User: The target is a four helix bundle protein from unclassified Elusimicrobiota.

Target sequence: MKLKELLRVLIYGEMEDISVYEIEADIYDKEPEHGPEIRGLYLSLAGEKRERLKMLRTISKEGTGFRQRDTETPRSLAASLRAHIARALTCVALYNNLIKELKKPEFKAAVKDMVTAERRFLKALRALQTKLKQPA

Starting antibody Fv, numbered sequentially along each chain: VH: QVQLQQPGAELVKPGASVKLSCKASGYTFTNYLMHWVKQRPGRGLEWIGRIIVRHGSTKYNEKFKSKATLTVDKPSSTAYMQLSSLTSEDSAVYYCARSGYRRPHSMDYWGQGTTLTVSS VL: QAVVTQESALTTSPGETVTLTCRSSTGDLFDGDIANWVQEKPDHLFTGLIGGMFKRNPGVPARFSGSLIGDKAALTITGAQTEDEAIYFCALYSGLIMVFGGGTKLTVL

Here is the predicted structure of the unmutated complex.
Amino acid sequence: MKLKELLRVLIYGEMEDISVYEIEADIYDKEPEHGPEIRGLYLSLAGEKRERLKMLRTISKEGTGFRQRDTETPRSLAASLRAHIARALTCVALYNNLIKELKKPEFKAAVKDMVTAERRFLKALRALQTKLKQPA
Amino acid sequence: QVQLQQPGAELVKPGASVKLSCKASGYTFTNYLMHWVKQRPGRGLEWIGRIIVRHGSTKYNEKFKSKATLTVDKPSSTAYMQLSSLTSEDSAVYYCARSGYRRPHSMDYWGQGTTLTVSS
Amino acid sequence: QAVVTQESALTTSPGETVTLTCRSSTGDLFDGDIANWVQEKPDHLFTGLIGGMFKRNPGVPARFSGSLIGDKAALTITGAQTEDEAIYFCALYSGLIMVFGGGTKLTVL
Repeated sequence: MKLKELLRVLIYGEMEDISVYEIEADIYDKEPEHGPEIRGLYLSLAGEKRERLKMLRTISKEGTGFRQRDTETPRSLAASLRAHIARALTCVALYNNLIKELKKPEFKAAVKDMVTAERRFLKALRALQTKLKQPA
Repeated sequence: QVQLQQPGAELVKPGASVKLSCKASGYTFTNYLMHWVKQRPGRGLEWIGRIIVRHGSTKYNEKFKSKATLTVDKPSSTAYMQLSSLTSEDSAVYYCARSGYRRPHSMDYWGQGTTLTVSS
Repeated sequence: QAVVTQESALTTSPGETVTLTCRSSTGDLFDGDIANWVQEKPDHLFTGLIGGMFKRNPGVPARFSGSLIGDKAALTITGAQTEDEAIYFCALYSGLIMVFGGGTKLTVL
């Protein structure tokens, strides 16, 4: 995948992720046992992705659009977590590819930090998924 | 074919309430959000709020929080906006517009609007 | 609440390229604010043109494109046509809230 196309995919994907996490933080705040924890994690993910978007736009001097498909609204919190875990795995792979394509050391270092943060969030998402499988 | 059907006009008296409808067709209603927008001449467009159809979760512009109530009827694929305690300031054209879940900001299809007249 | 600023009016000619701009009173679309573009034609005919800064909605002509230019969102019409005479609204999405600009009246002469 060429550098320009990879950046477009990442930028648009991060913009969508921010929107989804903010919406779902608002929806799942009402969950009986873990609502505030879910909201906190999802808003933290949205915040991290906003910071990534700033750096990605700096790396990319061209903000060319990319068509996205509509997706079904998650029917449950469990479905939301599964989708986010899968998305996080995809993000790690895409960012590792971006590191390979970048020339400037400062950009490579910034994207390596993004991978580290995504792996930390992936661990937190999996931990939350495990908690929800073990009702009190 | 995606369509959002709104009544063309509503005439109501001050102090009353009105429930404006927006019937969706040509797509899976529960996979989308519905937005409501107010237009008055010389005042541009004002975003009122939106409802996530599947979940019923609402978000409002603070200006409209005590004025508007958004609901949906999933079986009829119809979104509603109730406006309460009507005054002449509520006379406007009101649009419904949909957006996809992953792009809640992108209002791709709009209804043709309902002209609400609040008059004695 | 942020104020969204657009040119009040622009004039162009058929075949010309014209760019409409949109900025937030906060002055920084880098912070995850998402611009969307909507066209109003006579008799309250609204069409969503561009969502997510860059994405043309289905059925929107290829002459319309969205971009980010400095601290502004931009709608570019490459090879304007007489039917493009309309009012163009920018809508900024931030924090689950949508705010419209005042709209730009585009005249094509």

Expert: All structures and effects on binding here are a model's predictions, plausible perhaps, but not measured.

User: What does light Phe54Lys do?

Expert: Light Phe54 rests against Gly63 and Thr64 in a target loop. The replacement is predicted to be deleterious. Lysine finds no lasting partner, the antibody shifts, and heavy Arg102 loses its salt bridges to target Glu16 and Asp17. A flat ring probably suits this loop better than a flexible, charged chain. The starting antibody remains the working design.

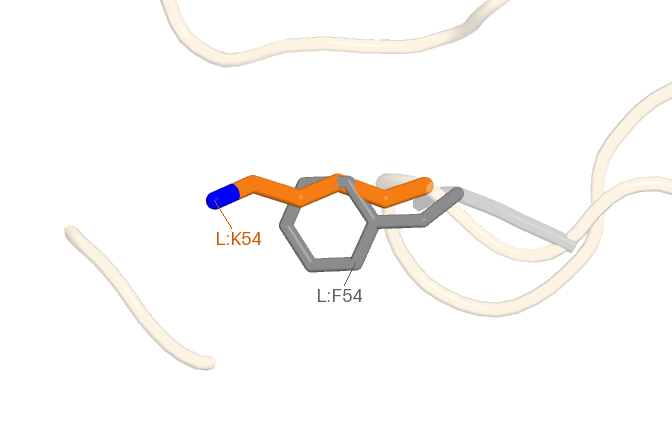
Light Phe54Lys, with the old binder laid onto the new pose, the old side chain gray and the new orange; target residues, blue in close-ups, are too distant to appear here. These views use one predicted model apiece and draw its polar contacts as dashes; the description keeps to bonds found in a majority of the models.

User: And heavy Arg102Ser?

Expert: Heavy Arg102, in CDR-H3, forms those salt bridges and also touches target Val20 and Thr71, though it sits near the target's positive Arg87. This mutant is predicted to be deleterious and is set aside. It cannot be placed reliably on the target, so its contacts are unknown. Serine presumably lacks the reach and charge to engage the acidic pair.

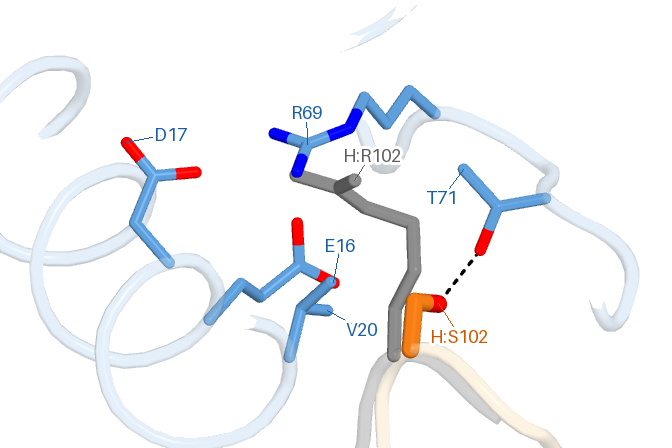
Heavy Arg102Ser with target Glu16, Asp17, Val20 and Thr71.

User: What about heavy Thr30Ile/Arg102Glu with light Phe30Leu?

Expert: Heavy Thr30 grazes target Thr73, light Phe30 brushes target Lys54 and Arg57, and heavy Arg102 holds the acidic pair. The combination is predicted to be strongly deleterious, and no trustworthy complex emerges. Glutamate facing target Glu16 and Asp17 would plausibly turn attraction into repulsion, although the other replacements may share the blame.

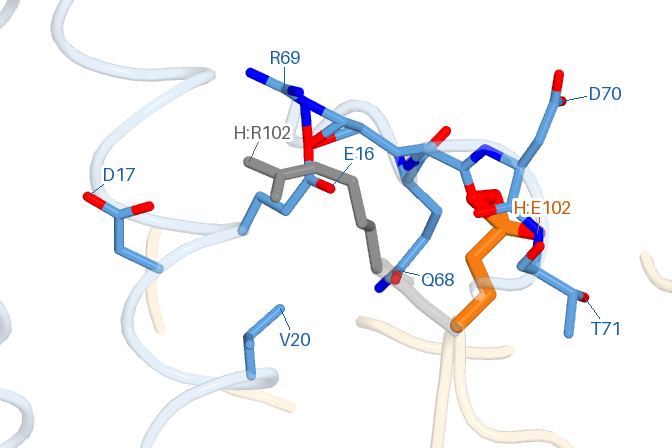
Heavy Arg102Glu with target Glu16, Asp17, Val20 and Asp70.

User: How does heavy Thr58Asn/Arg103Trp with light Tyr93Phe fare?

Expert: Heavy Arg103 pairs with target Glu16 and Asp70, touches Tyr12 and hydrogen-bonds to the Gln68 backbone. Heavy Thr58 has no regular partner, and light Tyr93 skims target Ser19 and Ile23. The predicted effect is neutral, so the working design stays. Tryptophan lies against target Tyr12, Met15, Glu16 and Gln68, while the other new residues make no persistent contact. Its broad surface may compensate for the lost salt bridges.

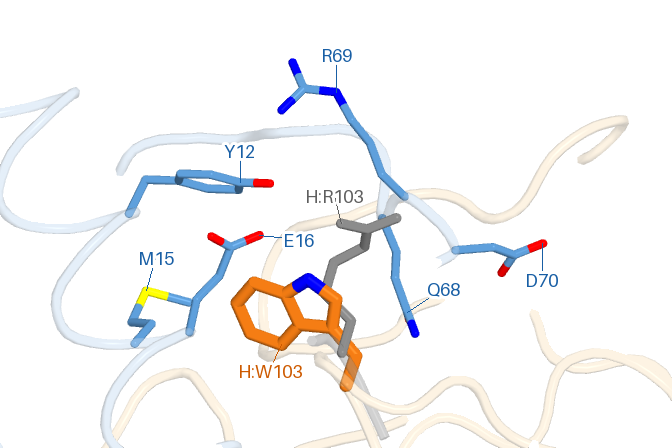
Heavy Arg103Trp with target Tyr12, Met15, Glu16 and Gln68.

User: What happens with heavy Pro104Arg?

Expert: Heavy Pro104 sits against Ser19 and Ile23 on a target helix. Arginine here is predicted to be strongly deleterious, leaving the antibody's placement uncertain. Proline probably both shapes CDR-H3 and fits closely against the helix, where a long, charged side chain would be hard to accommodate.

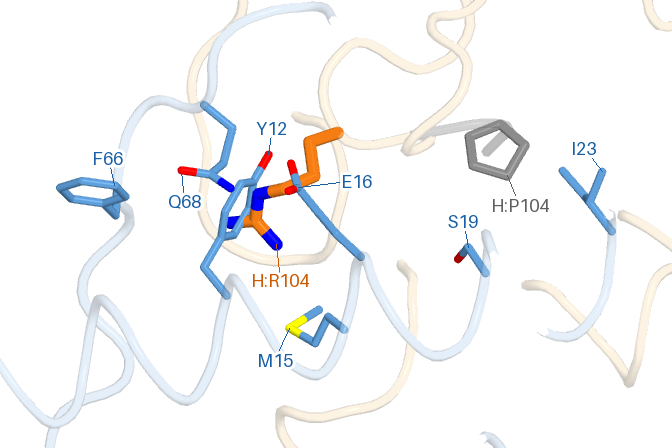
Heavy Pro104Arg laid onto the earlier design's pose, with target Met15, Glu16, Ser19 and Ile23.

User: And heavy Ser57Phe?

Expert: Heavy Ser57, in CDR-H2, only just reaches target Asp26 and Ile27. The replacement is predicted to be deleterious. There is no dependable structure to explain why, but a bulky, wholly nonpolar ring may be a poor neighbour for the aspartate.

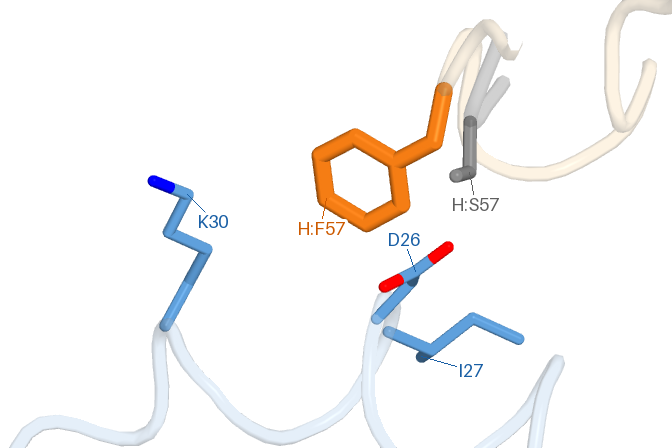
Heavy Ser57Phe with target Asp26, Ile27 and Lys30.

User: What comes of heavy Tyr101Gln/Arg103Tyr with light Phe54Thr?

Expert: Heavy Tyr101 nestles among target Val20, Ile23, Glu24, Thr73 and Pro74, hydrogen-bonding to Glu24. Heavy Arg103 pairs with target Glu16 and Asp70, and light Phe54 covers target Gly63 and Thr64. Together the replacements are predicted to be strongly deleterious, with no credible binding arrangement. Losing the tyrosine that spans a target helix and loop is a likely cause, but this mutant does not isolate it.

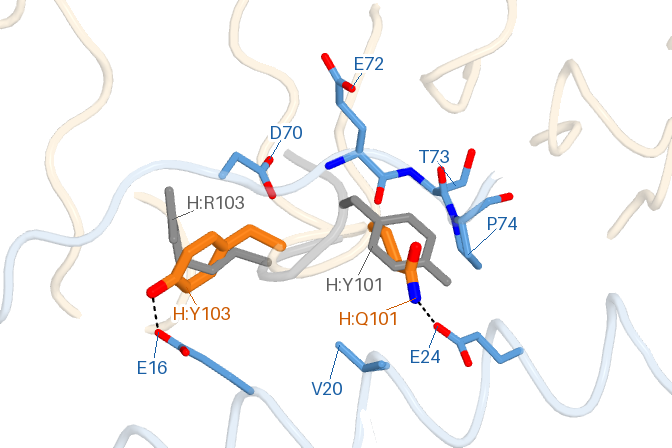
Heavy Tyr101Gln/Arg103Tyr with target Glu16, Val20, Glu24, Asp70, Thr73 and Pro74.

User: How about light Phe30Trp?

Expert: Light Phe30 has only glancing contact with target Lys54 and Arg57. The larger ring is predicted to be deleterious, so the working design is still the original. Tryptophan does reach target Leu53 and Arg57, but among other rearrangements, heavy Arg54 lets go of target Thr73 and light Leu96 of target Ile23. The local gain may come at the expense of fit elsewhere.

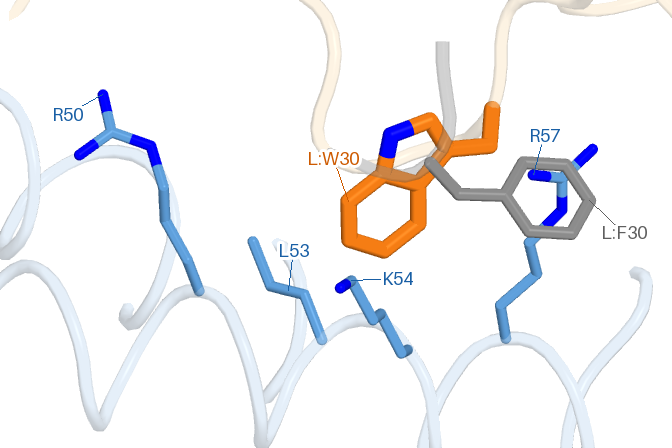
Light Phe30Trp with target Arg50, Leu53, Lys54 and Arg57.

User: What is the effect of heavy Arg54His/Arg102Gln?

Expert: Heavy Arg54 hydrogen-bonds to the backbone of target Thr73 and lies against the target's Arg75 despite their like charges. Heavy Arg102 bridges to target Glu16 and Asp17. Replacing both is predicted to be deleterious, and the complex is too uncertain to read contacts from. Glutamine, like serine and glutamate before it, removes the positive charge facing the acidic pair. That may be the common cause, though the histidine could contribute.

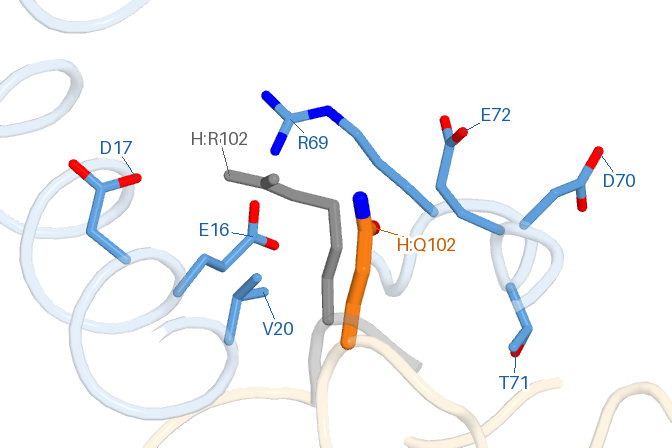
Heavy Arg102Gln with target Glu16, Asp17, Val20 and Thr71.

User: What does light Ile34Trp/Gly95Arg do?

Expert: Light Ile34 touches target Met15, and light Gly95 hardly reaches target Glu22. This pair is predicted to be beneficial and enters the working design. Tryptophan keeps the Met15 contact and adds a hydrogen bond to target Ser19. Arginine forms a salt bridge with Glu22 while lying against the target's like-charged Arg50, which now pairs with light Asp33. Either replacement, or both, could account for the gain through these polar links.

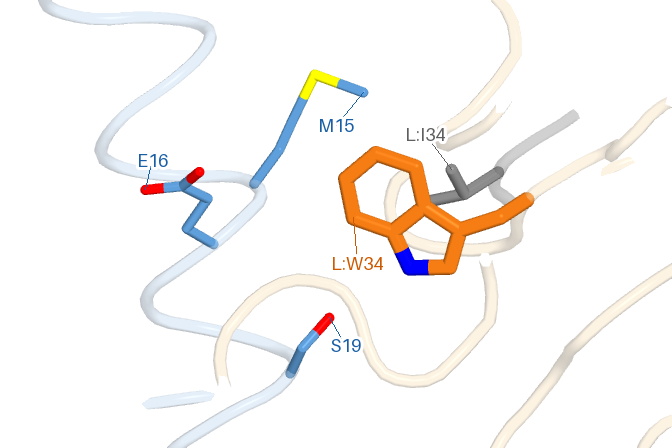
Light Ile34Trp with target Met15, Glu16 and Ser19.

User: And light Leu96Asn?

Expert: Light Leu96, in CDR-L3, lies along target Glu22, Ile23 and Asp26. The mutant is predicted to be deleterious, so leucine stays. Asparagine hydrogen-bonds to Asp26 and the Glu22 backbone. Heavy Arg50 takes over from heavy Lys59 as the partner of Asp26, and light Arg95 loses its salt bridge to Glu22. The new bonds probably do not repay the loss of nonpolar contact with the helix.

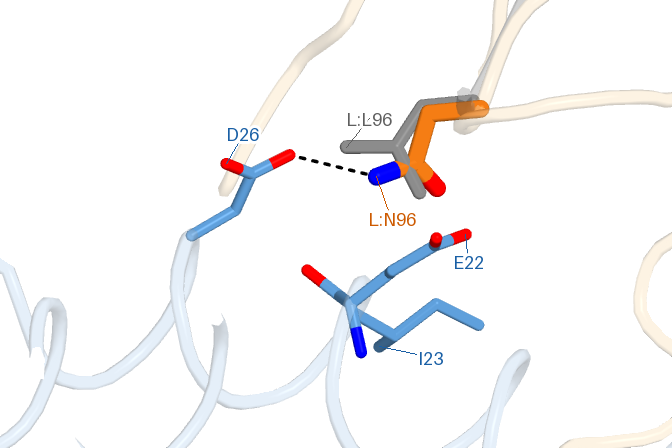
Light Leu96Asn with target Glu22, Ile23 and Asp26.

User: How does heavy Ser57His fare?

Expert: Heavy Ser57 still sits at the fringe of target Asp26 and Ile27. Histidine is predicted to be beneficial and is carried forward. It hydrogen-bonds to Asp26 and rests on Ile27. Elsewhere, the heavy Thr30 backbone gains a bond to target Thr73, while heavy His55 leaves Ile27 and light Arg95 leaves target Glu22 and Arg50. The contrast with phenylalanine suggests that a ring suits this site when it can also satisfy the aspartate.

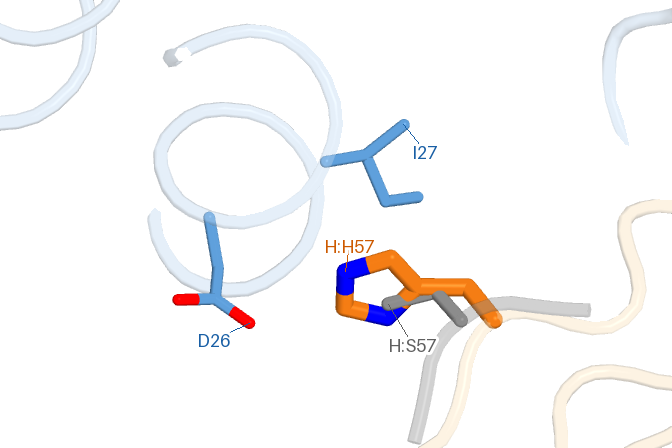
Heavy Ser57His with target Asp26 and Ile27.

User: With that histidine in place, what does light Leu96Asn do?

Expert: Light Leu96 covers target Glu22, Ile23 and Asp26 as before. Once again the replacement is predicted to be deleterious. Asparagine makes the same hydrogen bonds and now also touches Ile23, but salt bridges disappear between heavy Arg54 and target Glu72 and between light Asp31 and target Lys54. A setback in both backgrounds suggests that leucine's nonpolar surface matters here.

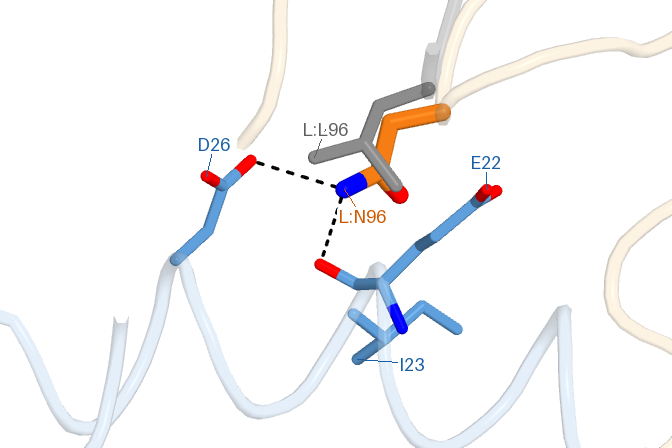
Light Leu96Asn beside target Glu22, Ile23 and Asp26.

User: What about heavy Arg103Ser/His105Ser with light Asp31Gly?

Expert: Heavy Arg103 pairs with target Glu16 and Asp70 and hydrogen-bonds to Tyr12. Heavy His105 brushes target Ser19, and light Asp31 pairs with target Lys54. The combination is predicted to be beneficial, and all three join the working design. Heavy Ser103 merely grazes Tyr12, and heavy Ser105 has no lasting partner. The light Gly31 backbone bonds to target Arg50, light Asp28 takes over Lys54, and light Leu29 and Phe30 engage target Arg57. Glycine's flexibility may let CDR-L1 settle along this helix, but its contribution cannot be separated from that of the serines.

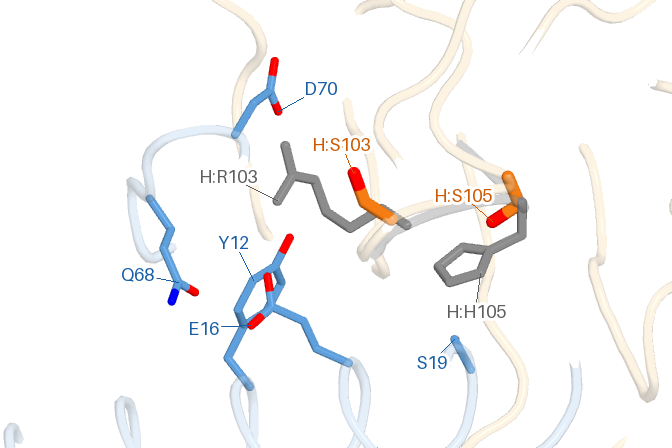
Heavy Arg103Ser/His105Ser with target Tyr12, Glu16, Ser19, Gln68 and Asp70.

User: And light Lys55Asn?

Expert: Light Lys55, in CDR-L2, leans on target Tyr12 and Gln68. Asparagine is predicted to be beneficial and is kept. It touches target Tyr12 and Phe66, hydrogen-bonding to the tyrosine and to the Phe66 backbone, while heavy His55 gains contact with target Thr73. The short amide appears better placed than lysine to link this helix and loop.

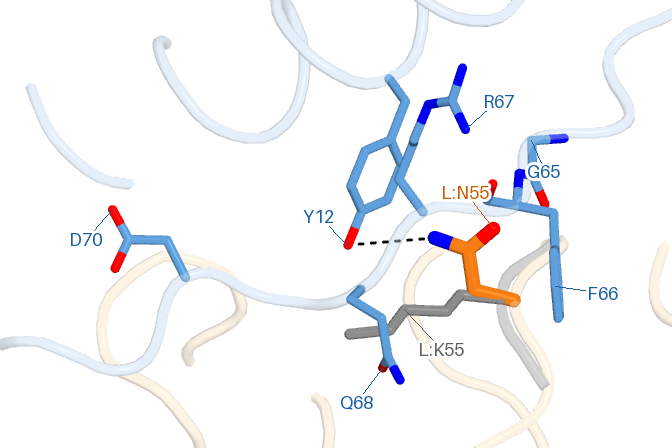
Light Lys55Asn with target Tyr12, Phe66, Arg67 and Gln68.

User: What does light Phe30Trp do in this background?

Expert: Light Phe30 now bonds to target Arg57 through its backbone. This time the replacement is predicted to be neutral, and phenylalanine is retained. Tryptophan lies against Arg57 in place of that hydrogen bond, perhaps an even trade. The larger ring brings no advantage in either background.

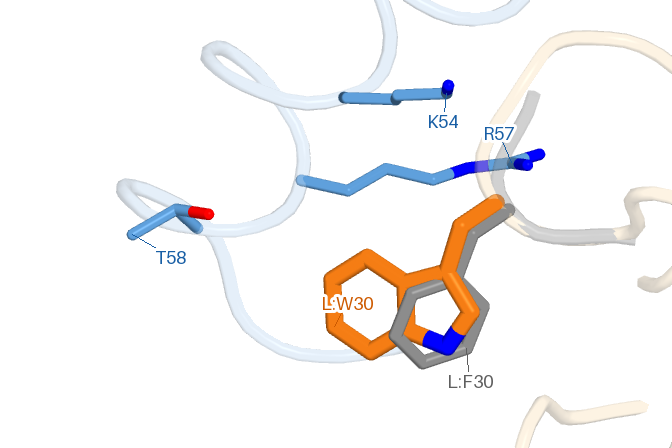
Light Phe30Trp with target Lys54, Arg57 and Thr58.

User: How about heavy Thr30Ala?

Expert: Heavy Thr30 makes only faint contact with target Thr73. The mutant is predicted to be neutral, leaving the working design unchanged. Alanine grazes Thr73 in the same way, so the threonine side chain probably contributes little.

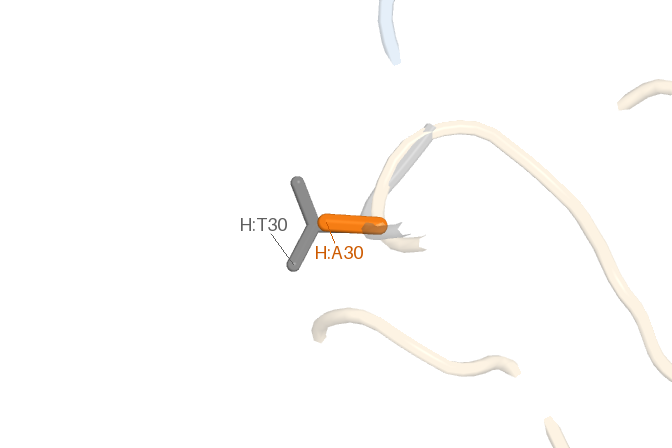
Heavy Thr30Ala, with no target residue near enough to be drawn.

User: Which design comes out best, and what does this target want from a binder?

Expert: The best carries heavy Ser57His/Arg103Ser/His105Ser and light Asp31Gly/Ile34Trp/Lys55Asn/Gly95Arg. Together these are predicted to be strongly beneficial relative to the start, and the interface is modelled with confidence.

Final sequence: VH: QVQLQQPGAELVKPGASVKLSCKASGYTFTNYLMHWVKQRPGRGLEWIGRIIVRHGHTKYNEKFKSKATLTVDKPSSTAYMQLSSLTSEDSAVYYCARSGYRSPSSMDYWGQGTTLTVSS VL: QAVVTQESALTTSPGETVTLTCRSSTGDLFGGDWANWVQEKPDHLFTGLIGGMFNRNPGVPARFSGSLIGDKAALTITGAQTEDEAIYFCALYSRLIMVFGGGTKLTVL

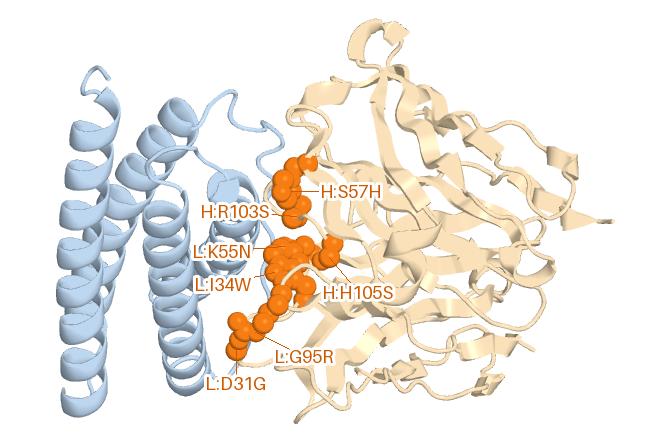
The whole final complex, with the target pale blue, the binder pale orange and side chains that differ from the start as orange spheres.

The predictions favor a CDR-H3 that fits the target helix from Glu16 to Glu24: positive heavy Arg102 at the acidic pair, compact heavy Pro104 against Ser19 and Ile23, and probably aromatic heavy Tyr101 between helix and loop. Heavy Arg103 appears dispensable despite its salt bridges.

Around that core, they favor nonpolar light Phe54 and Leu96, along with side chains that both fit closely and hydrogen-bond: heavy His57 at target Asp26 and Ile27, and light Asn55 at target Tyr12 and Phe66. Light Trp34 at target Met15 and Ser19, light Arg95 at target Glu22, and light Gly31 beside target Arg50 are supported only in combinations.

They disfavor losing the positive charge at heavy 102, arginine at heavy 104, a wholly nonpolar ring at heavy 57, lysine at light 54, and trading the leucine at light 96 for a polar amide.